Q: The target is a cupin domain-containing protein from Halobacteria, possibly just one domain of it, and the binder is a 63-residue minibinder.

Target sequence: MTDYHHGALDDFETNPAKPGRRWELSPPLGIDAYNFNVAVLAPGDPLSQNGYHYHESQAELFYVVENQCRVEVEDGGFTLETDDIVHFETGVTHLLHNPFDDPCKVVAVGSPPEGRYPVHQVASAAELLDRRYGDPSPSAERIDDAEHTT

Starting design: MRFTEEQIEEAVGYYIRQYGYTPEEFRELVSSEAGIEDFYYRVLSDSDYDEFLEVLRRYLRRR

Backbone model:
Amino acid sequence: MTDYHHGALDDFETNPAKPGRRWELSPPLGIDAYNFNVAVLAPGDPLSQNGYHYHESQAELFYVVENQCRVEVEDGGFTLETDDIVHFETGVTHLLHNPFDDPCKVVAVGSPPEGRYPVHQVASAAELLDRRYGDPSPSAERIDDAEHTT
Amino acid sequence: MRFTEEQIEEAVGYYIRQYGYTPEEFRELVSSEAGIEDFYYRVLSDSDYDEFLEVLRRYLRRR
């Protein structure tokens, strides 16, 4: 029995069924208070397999460790660069994805853990991105072009 | 968009190891809708839930 756990990220398994590389650290560390994940989003990947979604009872925080990714919300989108943070209160519909040329490393925290369900998917990532940018997997240039024509 | 039994097998192995289940506990968990949904959302997330169910049930019957 121990009161603490430690390890390097590479000591833990990634989830083989999710896009990019995703470490889901709460279970192996015995963390019950929150979901703690690390993900590397390859170019073109969305972060969440839930698509453009919200949670009624879970708040989420994302911290960009390396490079950059894009956030889509109801009022449009914005870029998170290294050391940038976004926090979503419950009920805020969001999608994180990587339209850039380099992998993006992100820490994701969700609390409380039981509030992850139900997931309310509003659209798939592909559906939202196609609607907004004319491409279900748009490049950063496509997104920039779309935003400058409006 | 189509799940394979190989993908399901990998996901099951990951889930068992990550949550400290035995294979028997996993089978009991996914004998209910709530347990199937927990497995799907924690390990897999695909908007094609019905296709997932079809492949999962085929996987379970062959084991």

How does this design sit on the target?

A: Every structure and outcome here is computed, with nothing measured. On the binder's first helix, Tyr14 lies along the target's loop from Glu13 to Pro16 and hydrogen-bonds to its Glu24, while Arg17 forms a salt bridge with its Glu13. The binder's Gln18 hydrogen-bonds to the target's Glu24 backbone and rests on its Pro28, and the binder's Tyr19 meets its Pro27.

On the third helix, Tyr41 leans on the target's Tyr117. Backbone hydrogen bonds link Arg42 to the target's Lys18 and Tyr117, and Val43 to its Asn15. In the following loop, Ser45 touches the target's Gln49 and hydrogen-bonds to its Asn50.

Q: The first step puts histidine in place of the binder's Gln18, valine in place of Arg42 and lysine in place of Ser47. Would this variant be preferred over the start?

A: No, the start is predicted to bind better and remains the baseline. The variant has no reliable placement on the target. Gln18 and Arg42 both made hydrogen bonds, whereas Ser47 had no lasting contact, so the first two are likelier suspects, though none is isolated.

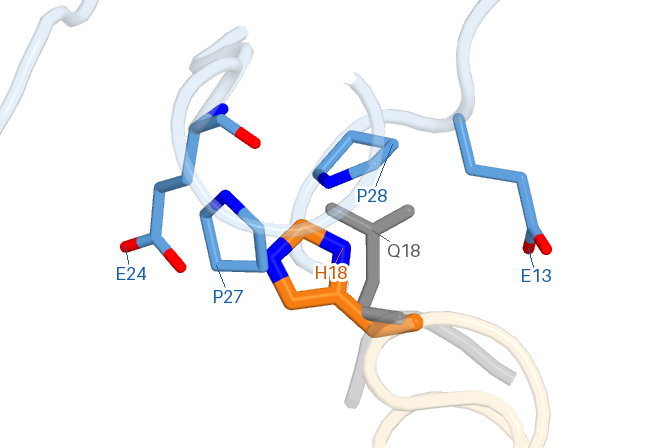
Histidine in place of Gln18, with the old side chain gray, the new one orange and the target's Glu13, Glu24, Pro27 and Pro28 blue. Throughout, dashed lines are the polar contacts of just the one model drawn; some don't hold up in repeat predictions, and the text doesn't count them.

Q: Does it sacrifice binding strength to put leucine in place of Glu10, phenylalanine in place of Tyr19 and threonine in place of Ser45?

A: No, predicted strength is about preserved, and the baseline stays. Position 10 still grazes the target's Pro16, and Phe19 still covers its Pro27. Thr45 loses the hydrogen bond to the target's Asn50, but Tyr41 gains a backbone hydrogen bond to the target's Lys18, and Arg42 a salt bridge with its Glu24. These shifts may cancel.

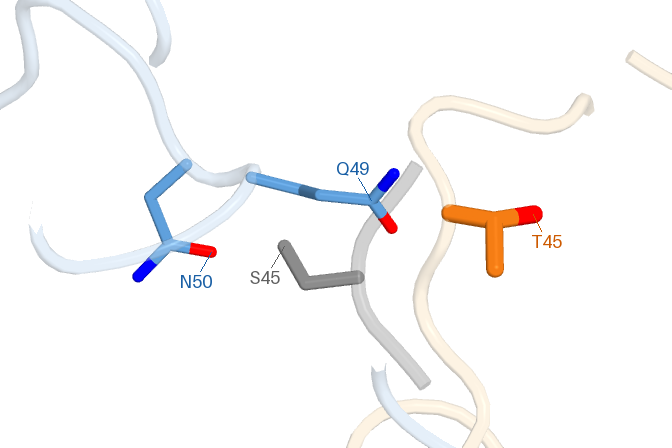
Threonine in place of Ser45, with the target's Gln49 and Asn50.

Q: Is the interaction likely to be reinforced by phenylalanine in place of Ala11 and asparagine in place of Asp46?

A: Yes, it is predicted to be reinforced, and both carry forward. Ala11 only brushed the target's Ala17, while Phe11 lies against its Pro16 and Ala17, nonpolar surfaces that suit a ring. The binder's Glu10 also settles onto that proline. Asn46 sheds a charge and lightly touches the target's Asn50 as well as Gln49. The ring is a plausible cause, but the mutations come together.

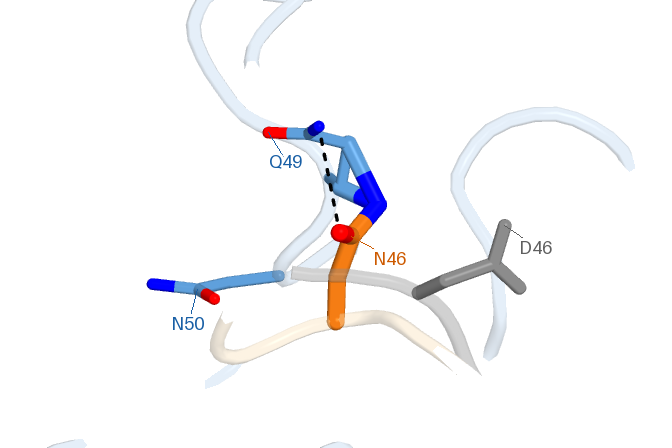
Asparagine in place of Asp46, with the target's Gln49 and Asn50.

Q: Would phenylalanine in place of Tyr41 be preferred over the baseline?

A: No, neither is predicted to bind better, so tyrosine stays. The ring still rests on the target's Tyr117, though a backbone hydrogen bond to that residue drops out. The hydroxyl appears dispensable.

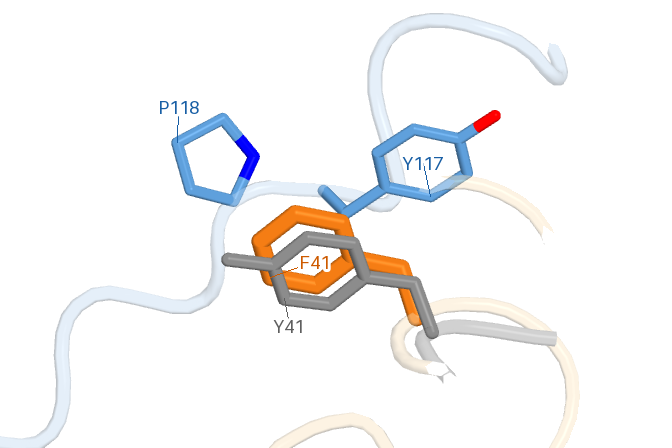
Phenylalanine in place of Tyr41, with the target's Tyr117 and Pro118.

Q: Does isoleucine in place of Leu44 cost binding strength?

A: No, predicted strength improves, and Ile44 joins the baseline. Leucine skimmed the target's Ala17 and Lys18, and isoleucine skims its Gln49 too. Such faint contacts hardly explain the gain, though branching nearer the backbone may suit the end of this helix.

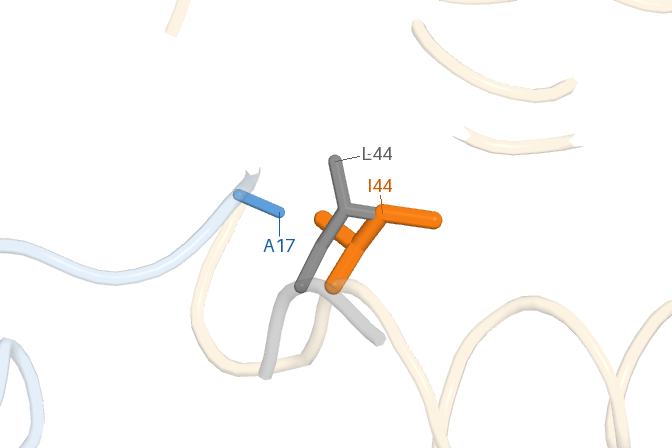
Isoleucine in place of Leu44, with the target's Ala17.

Q: Is phenylalanine in place of Glu10 likely to reinforce the interaction?

A: No, it is predicted to undermine it, and Glu10 stays. Glutamate lay against the target's Pro16, which the ring scarcely reaches. A flexible side chain may fit beside Phe11 more easily than a second ring does.

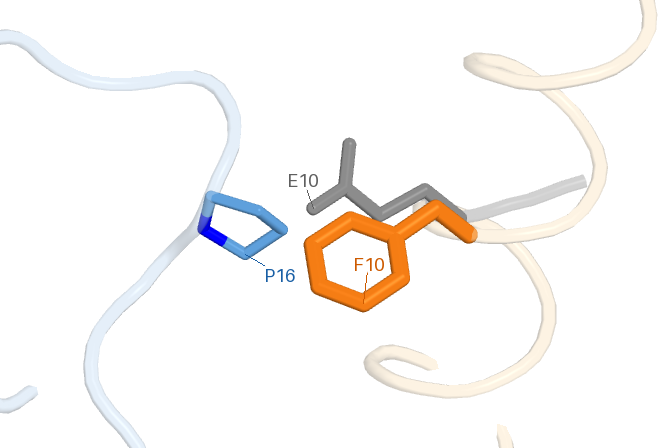
Phenylalanine in place of Glu10, with the target's Pro16.

Q: Would isoleucine in place of Val43 engage the target better?

A: No, the baseline is predicted to bind better and is kept. The backbone hydrogen bond to the target's Asn15 survives, so the contacts leave the loss unexplained. There may be little room for the extra carbon.

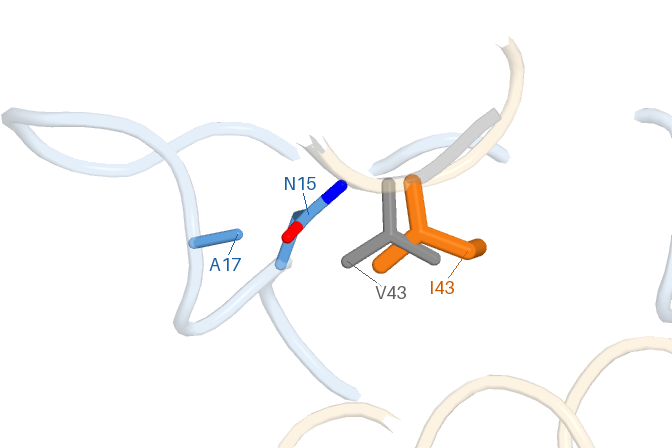
Isoleucine in place of Val43, with the target's Asn15 and Ala17.

Q: Is strength sacrificed with alanine in place of Gln18, glutamate in place of Tyr41 and tyrosine in place of Ile44?

A: Yes, predicted strength falls sharply, and all are dropped. No dependable binding arrangement emerges. Alanine lacks the amide that could bond to the target's Glu24 backbone, glutamate removes the ring facing its Tyr117, and tyrosine adds bulk near its Ala17. Any of these could contribute.

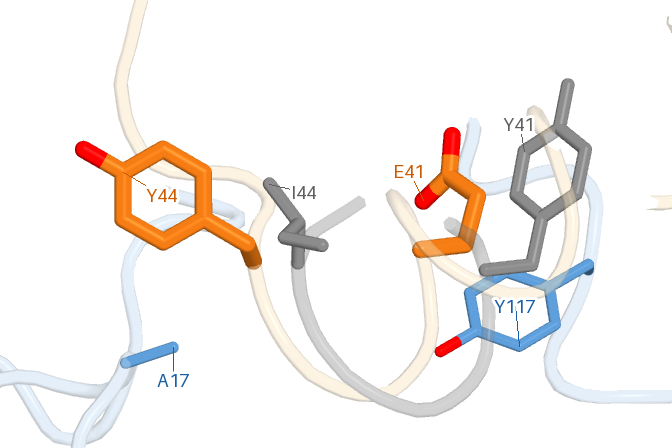
Glutamate in place of Tyr41 and tyrosine in place of Ile44, with the target's Ala17 and Tyr117.

Q: Is the interaction likely to be strengthened by glycine in place of Val43?

A: No, it is predicted to be greatly weakened, so valine stays. Valine's link to the target's Asn15 uses the backbone, yet with glycine the binder's position becomes uncertain. Glycine favors helices poorly and leaves a gap, so valine may hold that backbone in place. Taken with isoleucine, this suggests a narrow size preference.

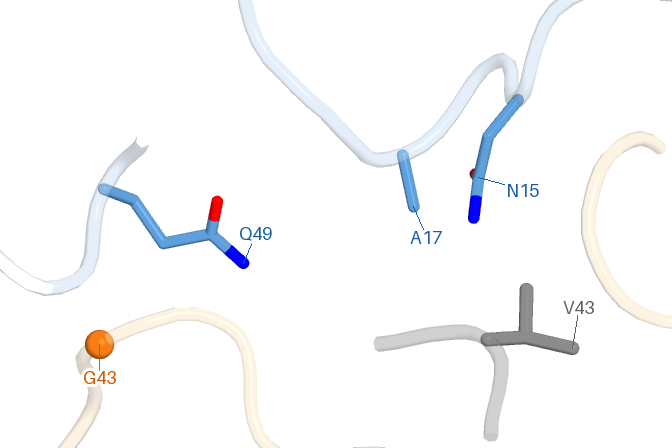
Glycine in place of Val43, laid onto the earlier design's pose, with the target's Asn15, Ala17 and Gln49.

Q: Would aspartate in place of Ser45 be preferred?

A: No, predicted binding is about equal, and serine stays. In this baseline, Ser45 rests against the target's Tyr117. Aspartate keeps that contact and adds a salt bridge with the target's Arg116, but the cost of drawing charges out of water may offset the pairing.

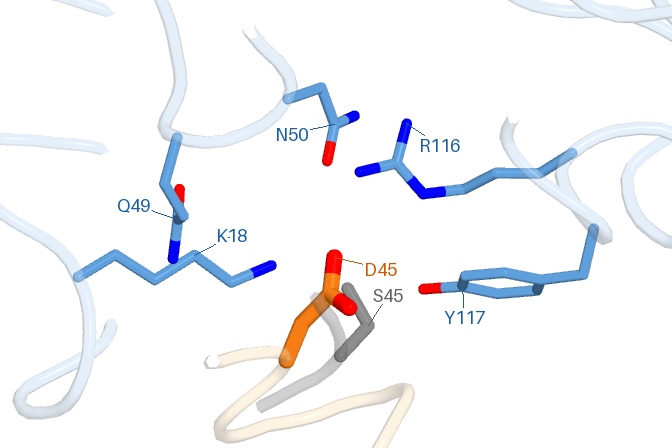
Aspartate in place of Ser45, with the target's Lys18, Gln49, Asn50, Arg116 and Tyr117.

Q: Do phenylalanine in place of both Tyr14 and Tyr19, and asparagine in place of Val43, sacrifice strength?

A: Yes, the predicted loss is large, and the baseline stands. The variant cannot be placed with confidence. Phe14 lacks the hydroxyl to bond with the target's Glu24, and Asn43 makes a sensitive position by the target's Asn15 polar. Phe19 was tolerated in an earlier combination, so it seems less suspect.

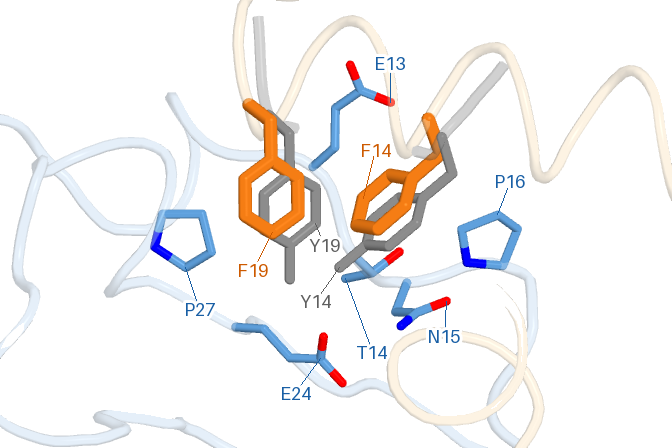
Phenylalanine in place of Tyr14 and Tyr19, with the target's Glu13, Thr14, Asn15, Pro16, Glu24 and Pro27.

Q: Are valine in place of Gln18, arginine in place of Val43 and glutamate in place of Ile44 likely to reinforce the interaction?

A: No, they are predicted to undermine it severely, and none is kept. The binding geometry is unresolved. Valine cannot replace glutamine's hydrogen bond to the target's Glu24 backbone, and charges replace nonpolar side chains beside its Asn15 to Lys18. The blame cannot be divided.

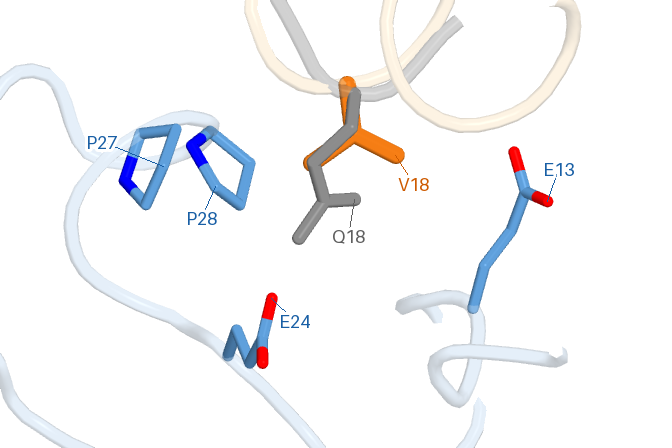
Valine in place of Gln18, with the target's Glu13, Glu24, Pro27 and Pro28.

Q: Would a variant with isoleucine in place of Leu29, phenylalanine in place of Tyr41 and lysine in place of Arg42 be preferred?

A: Yes, it is predicted to bind better and becomes the baseline. Position 29, on the second helix, makes no consistent target contact either way. Phe41 keeps both the ring contact and the backbone hydrogen bond with the target's Tyr117. Arg42 by now only grazed the target's Asn15 and Glu24, and lysine adds a light touch on its Tyr117. Phe41 alone was neutral earlier, and these small differences do not identify a cause.

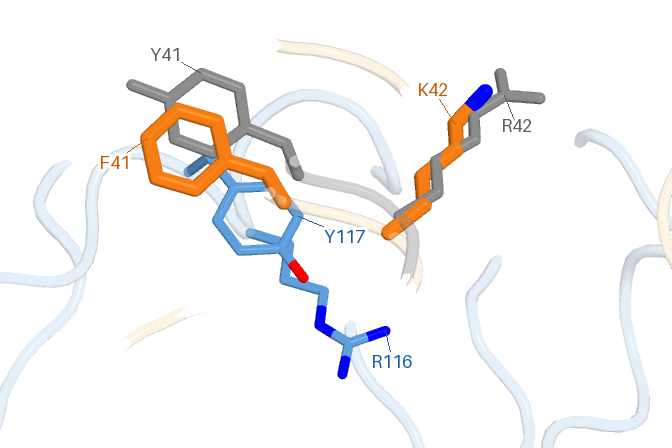
Phenylalanine in place of Tyr41 and lysine in place of Arg42, with the target's Arg116 and Tyr117.

Q: Is strength given up with tryptophan in place of both Tyr19 and Ser45, and leucine in place of Lys42?

A: Yes, predicted strength drops, so the baseline holds. Trp19 still meets the target's Pro27, and Trp45 reaches its Val119 as well as Tyr117. Leu42 stays in faint contact but loses the positive charge near the target's Glu24. That loss, or bulk in polar surroundings, may outweigh the added contact.

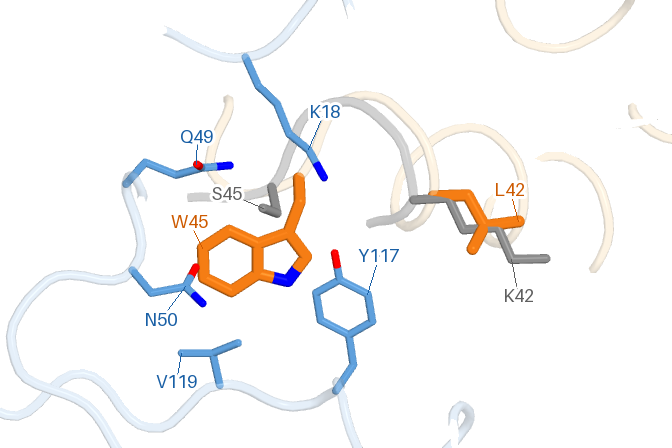
Tryptophan in place of Ser45 and leucine in place of Lys42, with the target's Lys18, Gln49, Asn50, Tyr117 and Val119.

Q: Is leucine in place of both Phe11 and Phe41 likely to reinforce the interaction?

A: No, it is predicted to weaken it, and both rings stay. Leu11 still meets the target's Pro16 and Ala17, and Leu41 keeps the contacts with its Tyr117. With the partners unchanged, flat rings may simply cover proline and tyrosine better, at one position or both.

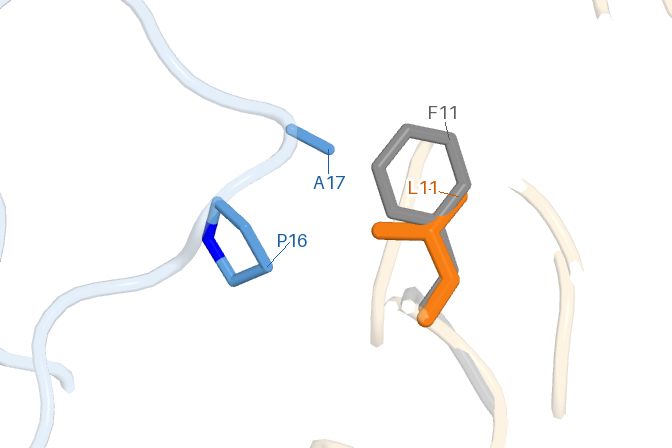
Leucine in place of Phe11, with the target's Pro16 and Ala17.

Q: Would glutamate in place of Ser45 and glycine in place of Ser47 be preferred over the baseline?

A: Yes, the variant is predicted to bind better, and both are kept. Ser45 simply rested on the target's Tyr117. Glutamate retains that contact, forms salt bridges with the target's Lys18 and Arg116, and hydrogen-bonds to its Asn50 and Tyr117. Its length may reach partners that aspartate missed. Gly47 gives up a faint touch on the target's Gln49 but may let the loop adjust, so the credit cannot go to glutamate alone.

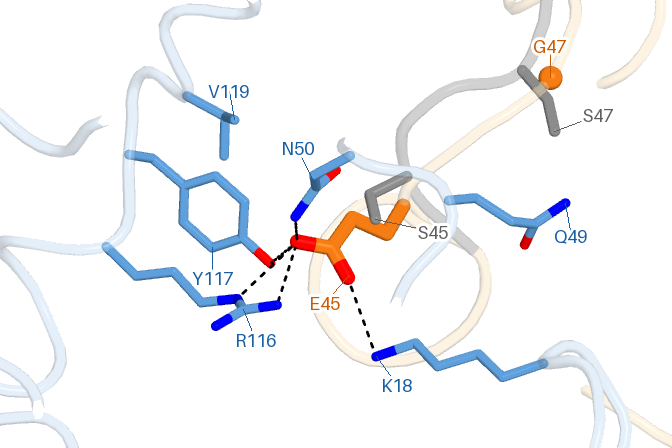
Glutamate in place of Ser45 and glycine in place of Ser47, with the target's Lys18, Gln49, Asn50, Arg116, Tyr117 and Val119.

Q: Which design comes out best?

A: That last variant, which has a confidently modelled interface and is predicted to bind far better than the start. It carries Phe11, Ile29, Phe41, Lys42, Ile44, Glu45, Asn46 and Gly47.

Final design: MRFTEEQIEEFVGYYIRQYGYTPEEFREIVSSEAGIEDFYFKVIENGDYDEFLEVLRRYLRRR

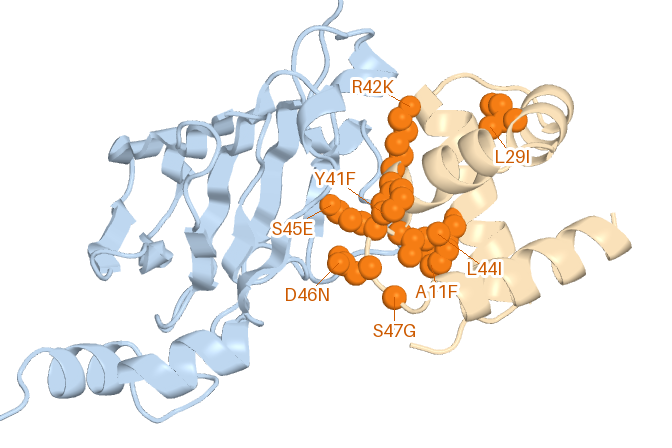
The final complex, with the target pale blue, the binder pale orange and the side chains that differ from the start as orange spheres.

Q: What does this target want from a binder?

A: The predictions favor rings at binder position 11, over the target's Pro16 and Ala17, and at position 41, against its Tyr117. The best design also retains Glu10 on the target's Pro16, Tyr14 and Gln18 bonding to its Glu24, Arg17 paired with its Glu13, and Tyr19 on its Pro27, though of these only Glu10 is varied alone.

They favor valine at binder position 43 and isoleucine at 44. In the loop, they favor glutamate at 45, reaching the target's Lys18 and Arg116, together with Gly47, while Asn46 hydrogen-bonds to the target's Asn50.

They disfavor phenylalanine at binder position 10 and either glycine or isoleucine at 43. With less certainty, since these come only in combinations, they argue against replacing Gln18, removing Tyr14's hydroxyl, trading the rings at 11 and 41 for leucine, putting charges at 43 and 44, or adding tryptophans at 19 and 45.